Engineer: The target is a Paenibacillus VapC family toxin from a type II toxin-antitoxin system: MSRNKVVIDTNIWLYVVAGVPSAVRYLTQLLEQQETDMYYSAVTYIEIYSYSNLDNEKRRVFDQLLSIGKIVEVNEQISRVAADLRAARKKETDKNLKLADACVAATALIQSAVLITNDIDDFKNIEQLKCLNPIDPTELNG

The starting design is a 66-residue minibinder: MKKKLSESERRSFMAILLKFLEYMLESKRKDKDDDDKEDDDESYEEIVFSFFKEFDEALEEYAKKQ

In silico complex, binder last:
Amino acid sequence: MSRNKVVIDTNIWLYVVAGVPSAVRYLTQLLEQQETDMYYSAVTYIEIYSYSNLDNEKRRVFDQLLSIGKIVEVNEQISRVAADLRAARKKETDKNLKLADACVAATALIQSAVLITNDIDDFKNIEQLKCLNPIDPTELNG
Amino acid sequence: MKKKLSESERRSFMAILLKFLEYMLESKRKDKDDDDKEDDDESYEEIVFSFFKEFDEALEEYAKKQ
């Protein structure tokens, strides 16, 4: 019986810190499951910690929050998949798949994980990639 | 000499923390719809930061007793 694996995209971590209830609820539910391995890409780490307004208090919160998952480096295998994804997107649509998105998608593919993101449209037409958007849009209507 | 929690313990403890946070955020959202409660003083983000700050302080106090 294989364990479930998820890769959490940058926007979900940011939504948790912003107090978006559906993001908090999803992460809570995920943690209560003992059969799920949680990952995030090194590029997600870069995006979170590169904000110019990130003070020490916010760094502490992200340190604690990210401690529940495992960081995945952008190694040669993931780099090759990410490059292929960018090239295919450019060929098919004449638009670029963002570098960070390519790395996150490649990580999910290599890990055989579901990609958890609010930006499912950014990842459309990537074969074999499974995506899940945990954000409930009715909760954002206020 | 830091006390190190197992991966399972960290997940369980964080789940409990986030469960309380979820409850507080939902309660705050319901109060927003009540005009008699307009003097609420914390944003959702501030509530999140307050929870993590209190958690961090509690761990520091626990570590001092080790």
């Amino acid at each position: 019986m294989s364990r479930n694996k998820v890769v959490i995209d940058t926007n979900i971590w940011l939504y948790v810190v912003a107090g978006v209830p559906s993001a908090v609820r999803y992460l809570t539910q995920l943690l209560e499951q003992q059969e799920t391995d949680m990952y995030y890409s090194a590029v997600t780490y870069i995006e979170i910690y590169s904000y110019s307004n990130l003070d020490n208090e916010k760094r502490r919160v992200f340190d604690q929050l990210l401690s529940i998952g495992k960081i995945v480096e952008v190694n040669e295998q993931i780099s090759r998949v990410a490059a292929d994804l960018r090239a295919a997107r450019k060929k098919e649509t004449d638009k670029n798949l963002k570098l960070a998105d390519a790395c996150v998608a490649a990580t999910a593919l290599i890990q055989s994980a579901v990609l958890i993101t609010n930006d499912i449209d950014d990842f459309k037409n990537i074969e074999q990639l499974k995506c899940l958007n945990p954000i409930d849009p009715t909760e954002l209507n206020g | 000499m830091k006390k190190k929690l197992s991966e399972s313990e960290r997940r369980s403890f964080m789940a409990i923390l986030l469960k309380f946070l979820e409850y507080m955020l939902e309660s705050k959202r319901k109060d927003k719809d009540d005009d008699d409660k307009e003097d609420d003083d914390e944003s959702y983000e501030e509530i999140v930061f307050s929870f993590f700050k209190e958690f961090d302080e509690a761990l520091e106090e626990y570590a001092k007793k080790q």

Where does it sit?

Analyst: Its two helices cover a mostly helical surface, where target Val17, Val24, Leu27, Leu31, Val61 and Ile68 lie among charged residues such as Arg25 and Arg60. Every structure and binding verdict here comes from computation, not experiment.

Engineer: What does p.Leu18Ile do in the binder's first helix?

Analyst: Predicted affinity decreases. Binder Leu18 rests against target Val24 and Leu27, while the variant cannot be placed reliably. Isoleucine branches nearer the backbone, which may suit both helix and patch less well.

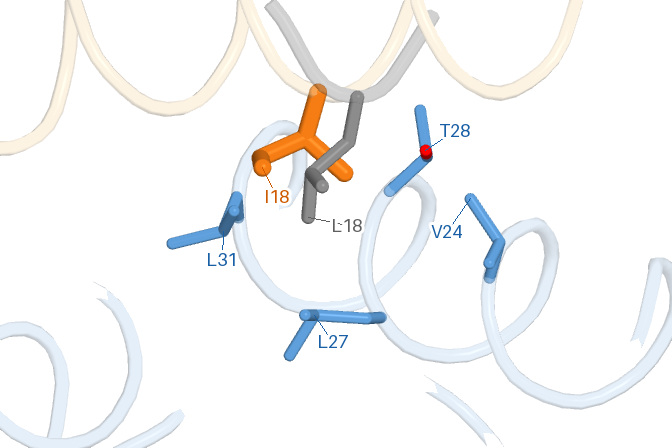
Binder p.Leu18Ile, old side chain gray and new orange, with target Val24, Leu27, Thr28 and Leu31 in blue. Throughout, dashed lines are the polar contacts of just the one model drawn; some don't hold up in repeat predictions, and the text doesn't count them.

Engineer: And p.Leu18His with neighbouring p.Lys19Pro?

Analyst: That ranks far lower, with no dependable pose. Histidine brings polarity to the same hydrophobic patch, and proline, replacing a lysine that touches target Thr28, probably disrupts the helix. Either could be responsible.

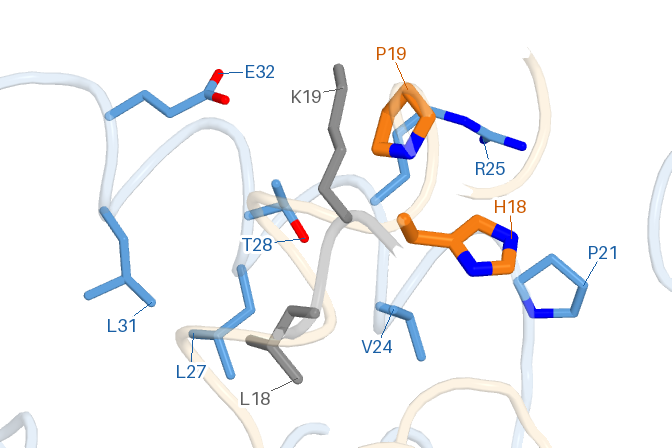
The p.Leu18His, p.Lys19Pro variant laid onto the earlier pose, near target Val24, Leu27 and Thr28.

Engineer: What about p.Arg10Gln and p.Leu21Asp, also in the first helix?

Analyst: Predicted binding is greatly reduced, and placement is uncertain. Binder Arg10 only grazes target Ser67, whereas binder Leu21 covers target Val24. Burying aspartate against valine is plausibly costly, though neither replacement is isolated.

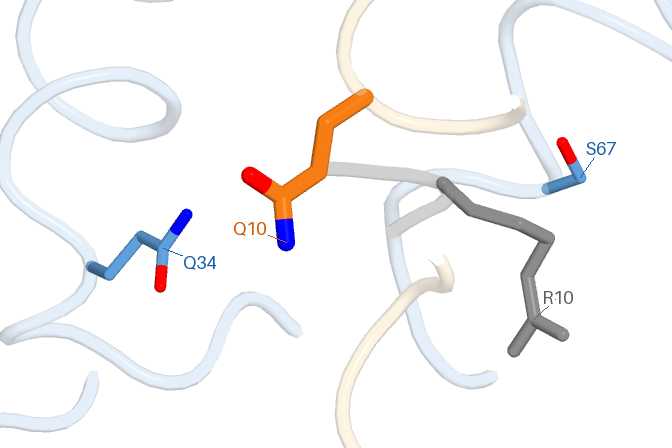
Binder p.Arg10Gln with target Gln34 and Ser67.

Engineer: In the second helix, p.Phe52Leu with p.Phe55Trp?

Analyst: This is expected to be a much weaker binder. Both phenylalanines meet target Gln64, and binder Phe52 also meets target Val61. Shrinking one while enlarging the other may spoil the fit, but no trustworthy pose shows how.

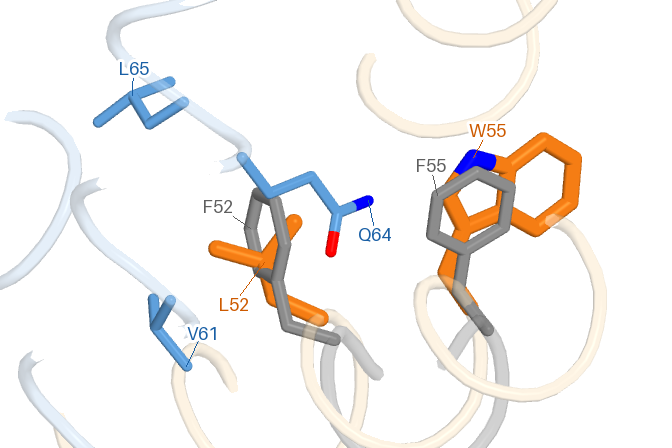
Binder p.Phe52Leu and p.Phe55Trp with target Val61, Gln64 and Leu65.

Engineer: How does p.Arg29Lys fare, late in the first helix?

Analyst: Predicted affinity increases, making this the incumbent. The arginine hardly reaches target Pro21 and Glu139; lysine forms salt bridges with target Asp136 and Glu139. Its compact charged tip seems to fit this acidic spot better. Elsewhere, binder Leu25 gains target Pro21, while binder Arg11 loses target Leu31 and Thr36.

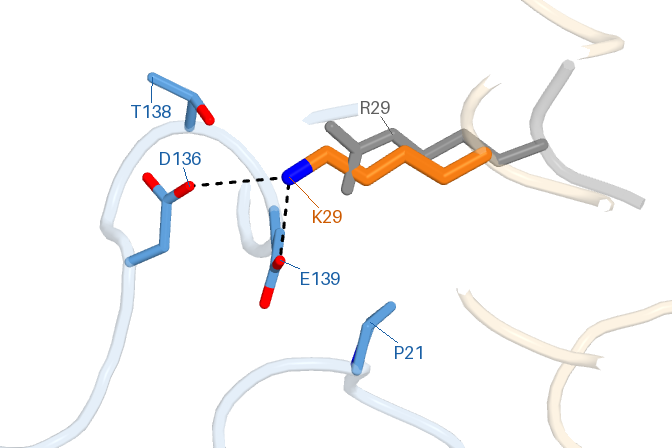
Binder p.Arg29Lys with target Pro21, Asp136 and Glu139.

Engineer: One turn back, p.Leu25Gln with p.Glu26Ala?

Analyst: It ranks far below the incumbent. Binder Leu25 lies against target Gly19, Pro21 and Val24, and binder Glu26 pairs with target Arg25. The variant's position is unresolved, but giving up both nonpolar surface and a complementary charge could explain the drop.

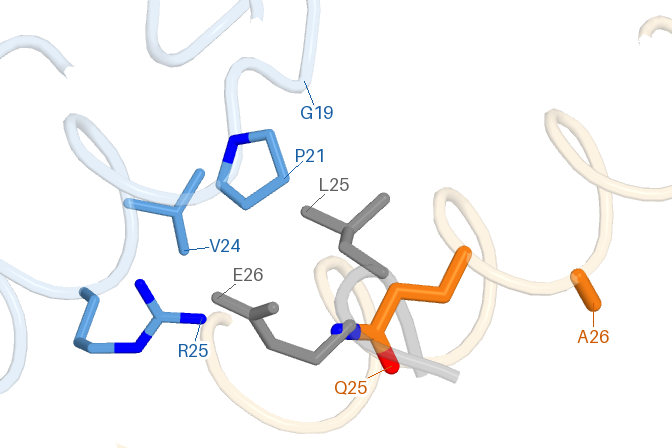
Binder p.Leu25Gln and p.Glu26Ala with target Gly19, Pro21, Val24 and Arg25.

Engineer: Suppose p.Lys29Arg comes with p.Phe49Gly in the second helix?

Analyst: Predicted affinity is much lower. The lysine's salt bridges vanish, and glycine keeps almost none of the ring's contact with target Val17, Glu57, Lys58 and Val61. Reversing the earlier gain probably hurts, and glycine may also loosen the helix.

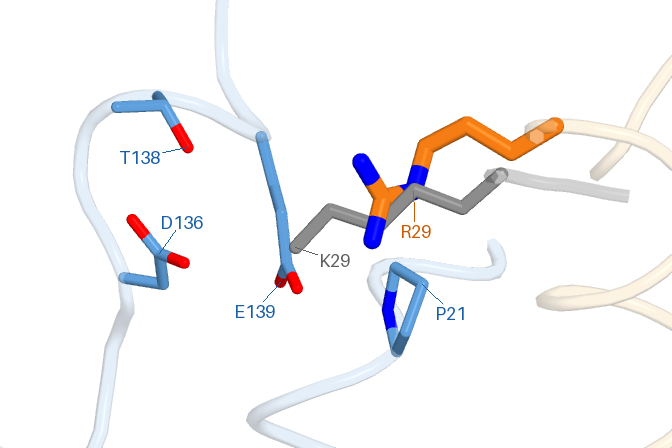
Binder p.Lys29Arg with target Pro21, Asp136 and Glu139.

Engineer: And p.Met1Pro, in the loop at the binder's beginning?

Analyst: Predicted binding is essentially unchanged. Neither residue keeps contact with the target, so the position probably matters little. The incumbent stays.

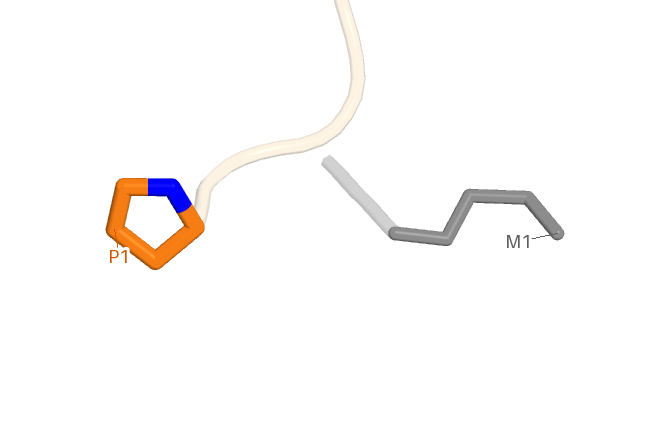
Binder p.Met1Pro, with the old binder laid onto the new pose and no target residue near enough to draw.

Engineer: What of p.Ala15Ile and p.Val48Phe, one in each helix?

Analyst: The variant ranks about level and is not kept. Isoleucine retains target Leu31 and adds Glu32; phenylalanine retains target Val17 and adds Val16, Gly19 and Val61. However, binder Leu21 leaves target Val24, among other shifts, so gains and losses may cancel.

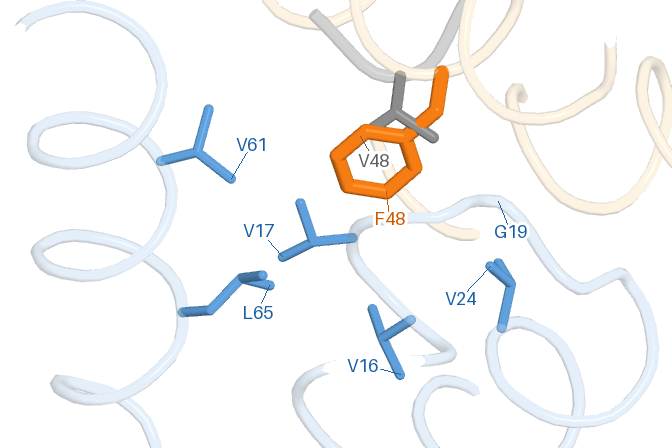
Binder p.Val48Phe with target Val16, Val17, Gly19 and Val61.

Engineer: How about p.Glu22Leu in the first helix and p.Asp56Glu in the second?

Analyst: Predicted binding is improved, and both join the incumbent. Binder Glu22 touches only target Arg25, while leucine also reaches Pro21 and Val24, apparently suiting that nonpolar surface. Binder position 56 trades a hydrogen bond to target Gln64 for a salt bridge with Arg60, perhaps through glutamate's longer reach. The credit cannot be divided.

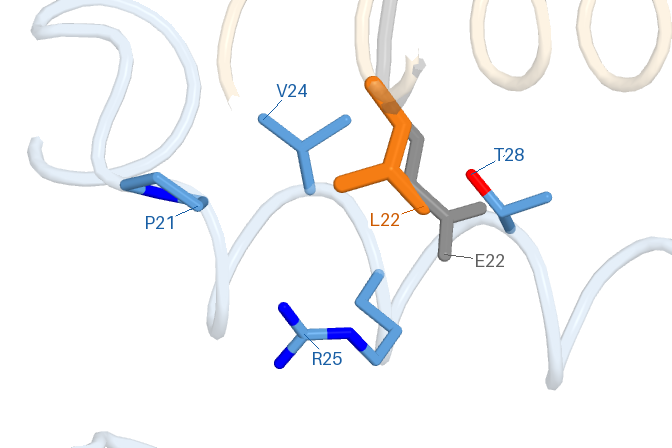
Binder p.Glu22Leu with target Pro21, Val24 and Arg25.

Engineer: Then p.Leu25Tyr with p.Phe49Met?

Analyst: Predicted affinity decreases sharply. Tyrosine keeps target Gly19 and Val24 and gains Pro21, which binder Leu22 loses. Methionine keeps the phenylalanine's partners except target Val17. These modest shifts do not explain so large a fall.

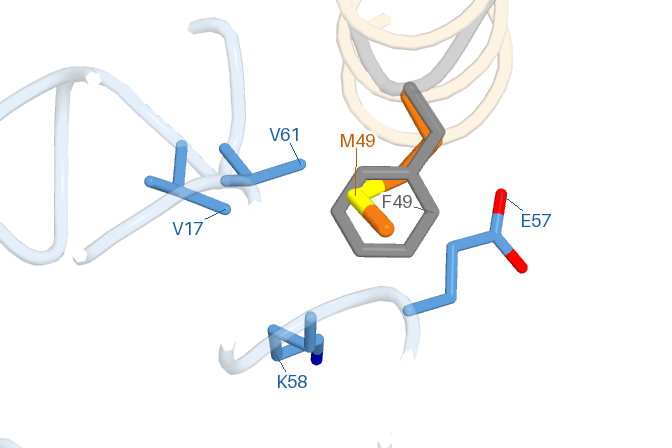
Binder p.Phe49Met with target Val17, Glu57, Lys58 and Val61.

Engineer: And p.Glu26Gln with p.Phe49Val?

Analyst: Predicted affinity is about the same, so the incumbent stands. Glutamine gives up the salt bridge to target Arg25, and valine retains only target Glu57. Binder Glu45 now leans on target Lys58 and binder Lys53 pairs with target Glu57, possibly compensating. Neither replaced residue appears indispensable.

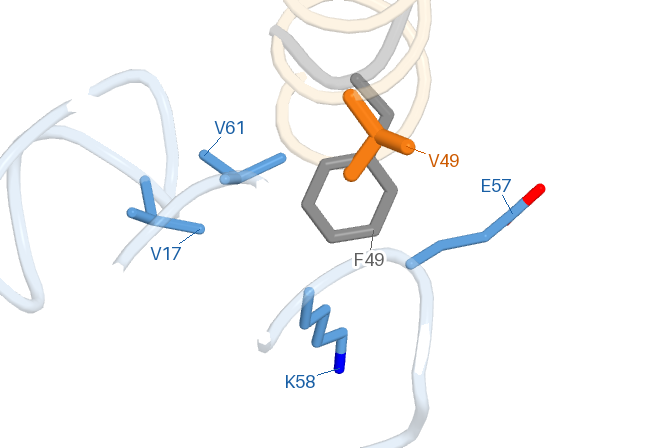
Binder p.Phe49Val with target Val17, Glu57, Lys58 and Val61.

Engineer: What happens with p.Leu22Tyr and p.Leu25Asp?

Analyst: The variant ranks far lower and lacks a reliable placement. Together these leucines cover target Gly19, Pro21, Val24 and Arg25. A bulky ring might crowd that largely nonpolar patch, and aspartate would be costly to strip of water there.

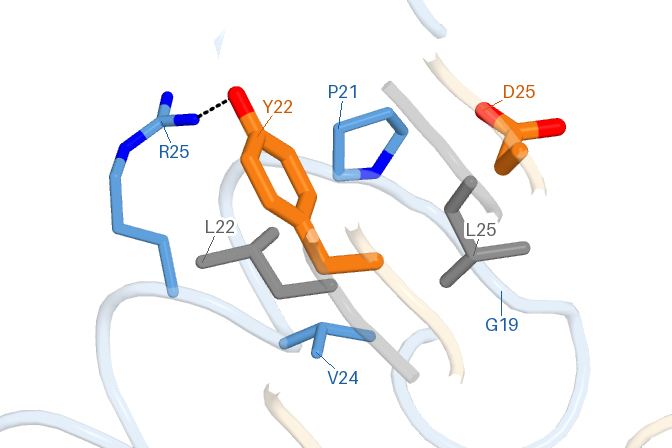
Binder p.Leu22Tyr and p.Leu25Asp with target Gly19, Pro21, Val24 and Arg25.

Engineer: What about p.Phe55Met alone?

Analyst: It is expected to be a weaker binder. Methionine settles against target Gln64, which the incumbent's phenylalanine merely brushes, yet binder Leu18 loses target Val24, Leu27 and Thr28. The ring may help hold the first helix in position.

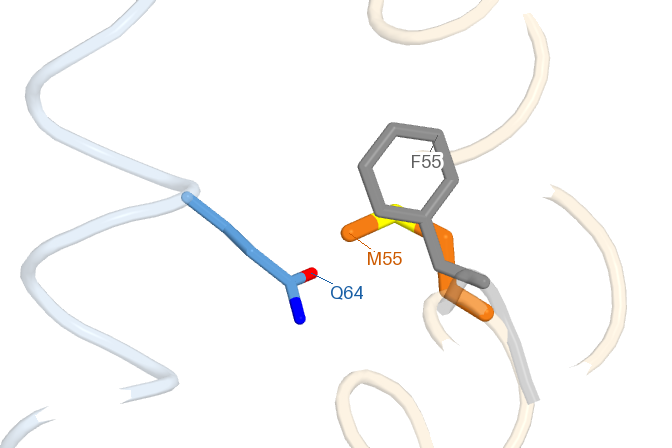
Binder p.Phe55Met with target Gln64.

Engineer: And p.Arg11Val, early in the first helix, with p.Phe52Leu?

Analyst: Predicted binding is strongly reduced. Valine preserves the contact with target Leu31, but leucine keeps target Val61 while losing Gln64, and binder Leu25 slips off target Val24. Both variants containing p.Phe52Leu fall steeply, suggesting the ring matters, although neither isolates it.

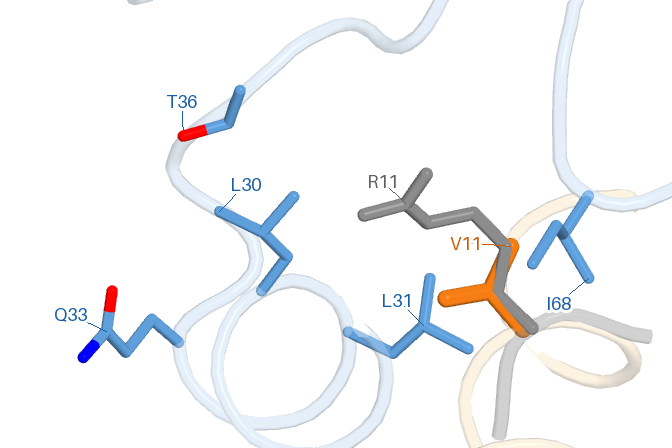
Binder p.Arg11Val with target Leu31, Thr36 and Ile68.

Engineer: How do p.Arg10Tyr and p.Lys19Arg fare in the first helix?

Analyst: The variant ranks higher and becomes the incumbent. Where binder Arg10 skims target Ser67, tyrosine lies against target Gln64, Ser67 and Ile68 and hydrogen-bonds to the Gln64 backbone. Binder Arg19 keeps the lysine's contact with target Thr28 and salt bridge to Glu32. Tyrosine's broad ring and polar tip offer the likelier explanation, but the replacements arrive together.

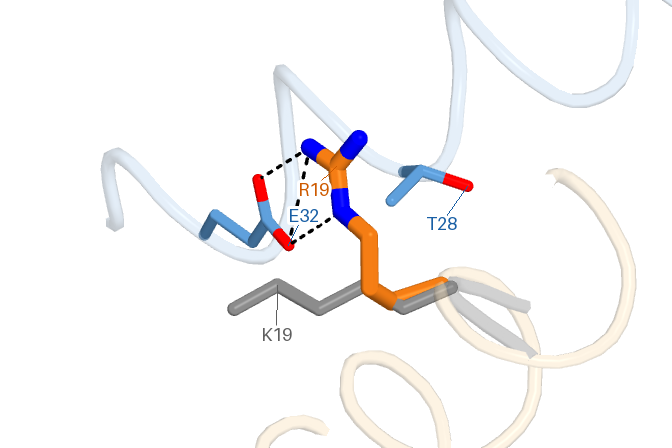
Binder p.Lys19Arg with target Thr28 and Glu32.

Engineer: Which design is best overall?

Analyst: The one carrying p.Arg10Tyr, p.Lys19Arg, p.Glu22Leu, p.Arg29Lys and p.Asp56Glu: MKKKLSESEYRSFMAILLRFLLYMLESKKKDKDDDDKEDDDESYEEIVFSFFKEFEEALEEYAKKQ

Its predicted affinity is far higher than the starting design's, and its interface is confidently modelled, though binder Glu56's salt bridge no longer appears.

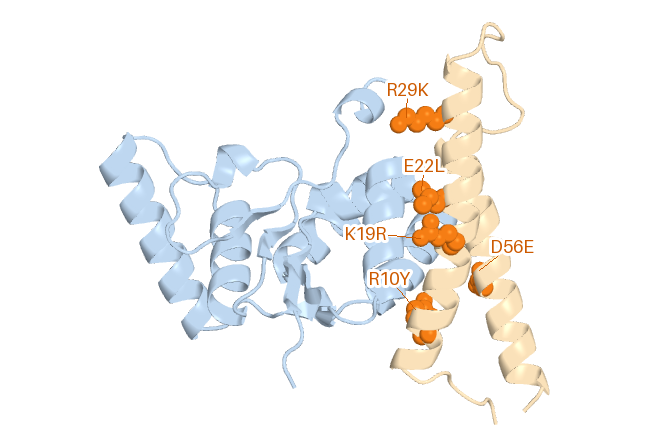
The final complex, target pale blue and binder pale orange, with side chains that differ from the start as orange spheres.

Engineer: So what does this target want from a binder?

Analyst: The predictions favor leucines at binder positions 18, 21, 22 and 25 around target Val24, with binder Met14 and Ala15 against target Leu31. They favor phenylalanine at binder position 52, over target Val61 and Gln64, and at 55, perhaps as a brace. At the edges, they favor binder Lys29 facing target Asp136 and Glu139 and, as a pair, binder Tyr10 by target Ile68 and binder Arg19 by target Glu32.

Binder positions 15, 26, 48 and 49 tolerate some change, and extra contacts alone do not ensure higher predicted affinity. The predictions argue against polar or charged residues in the leucine cluster, proline or glycine within the helices, and smaller side chains at 52 or 55, though most of that evidence comes from paired replacements. At binder position 18, even isoleucine ranks lower.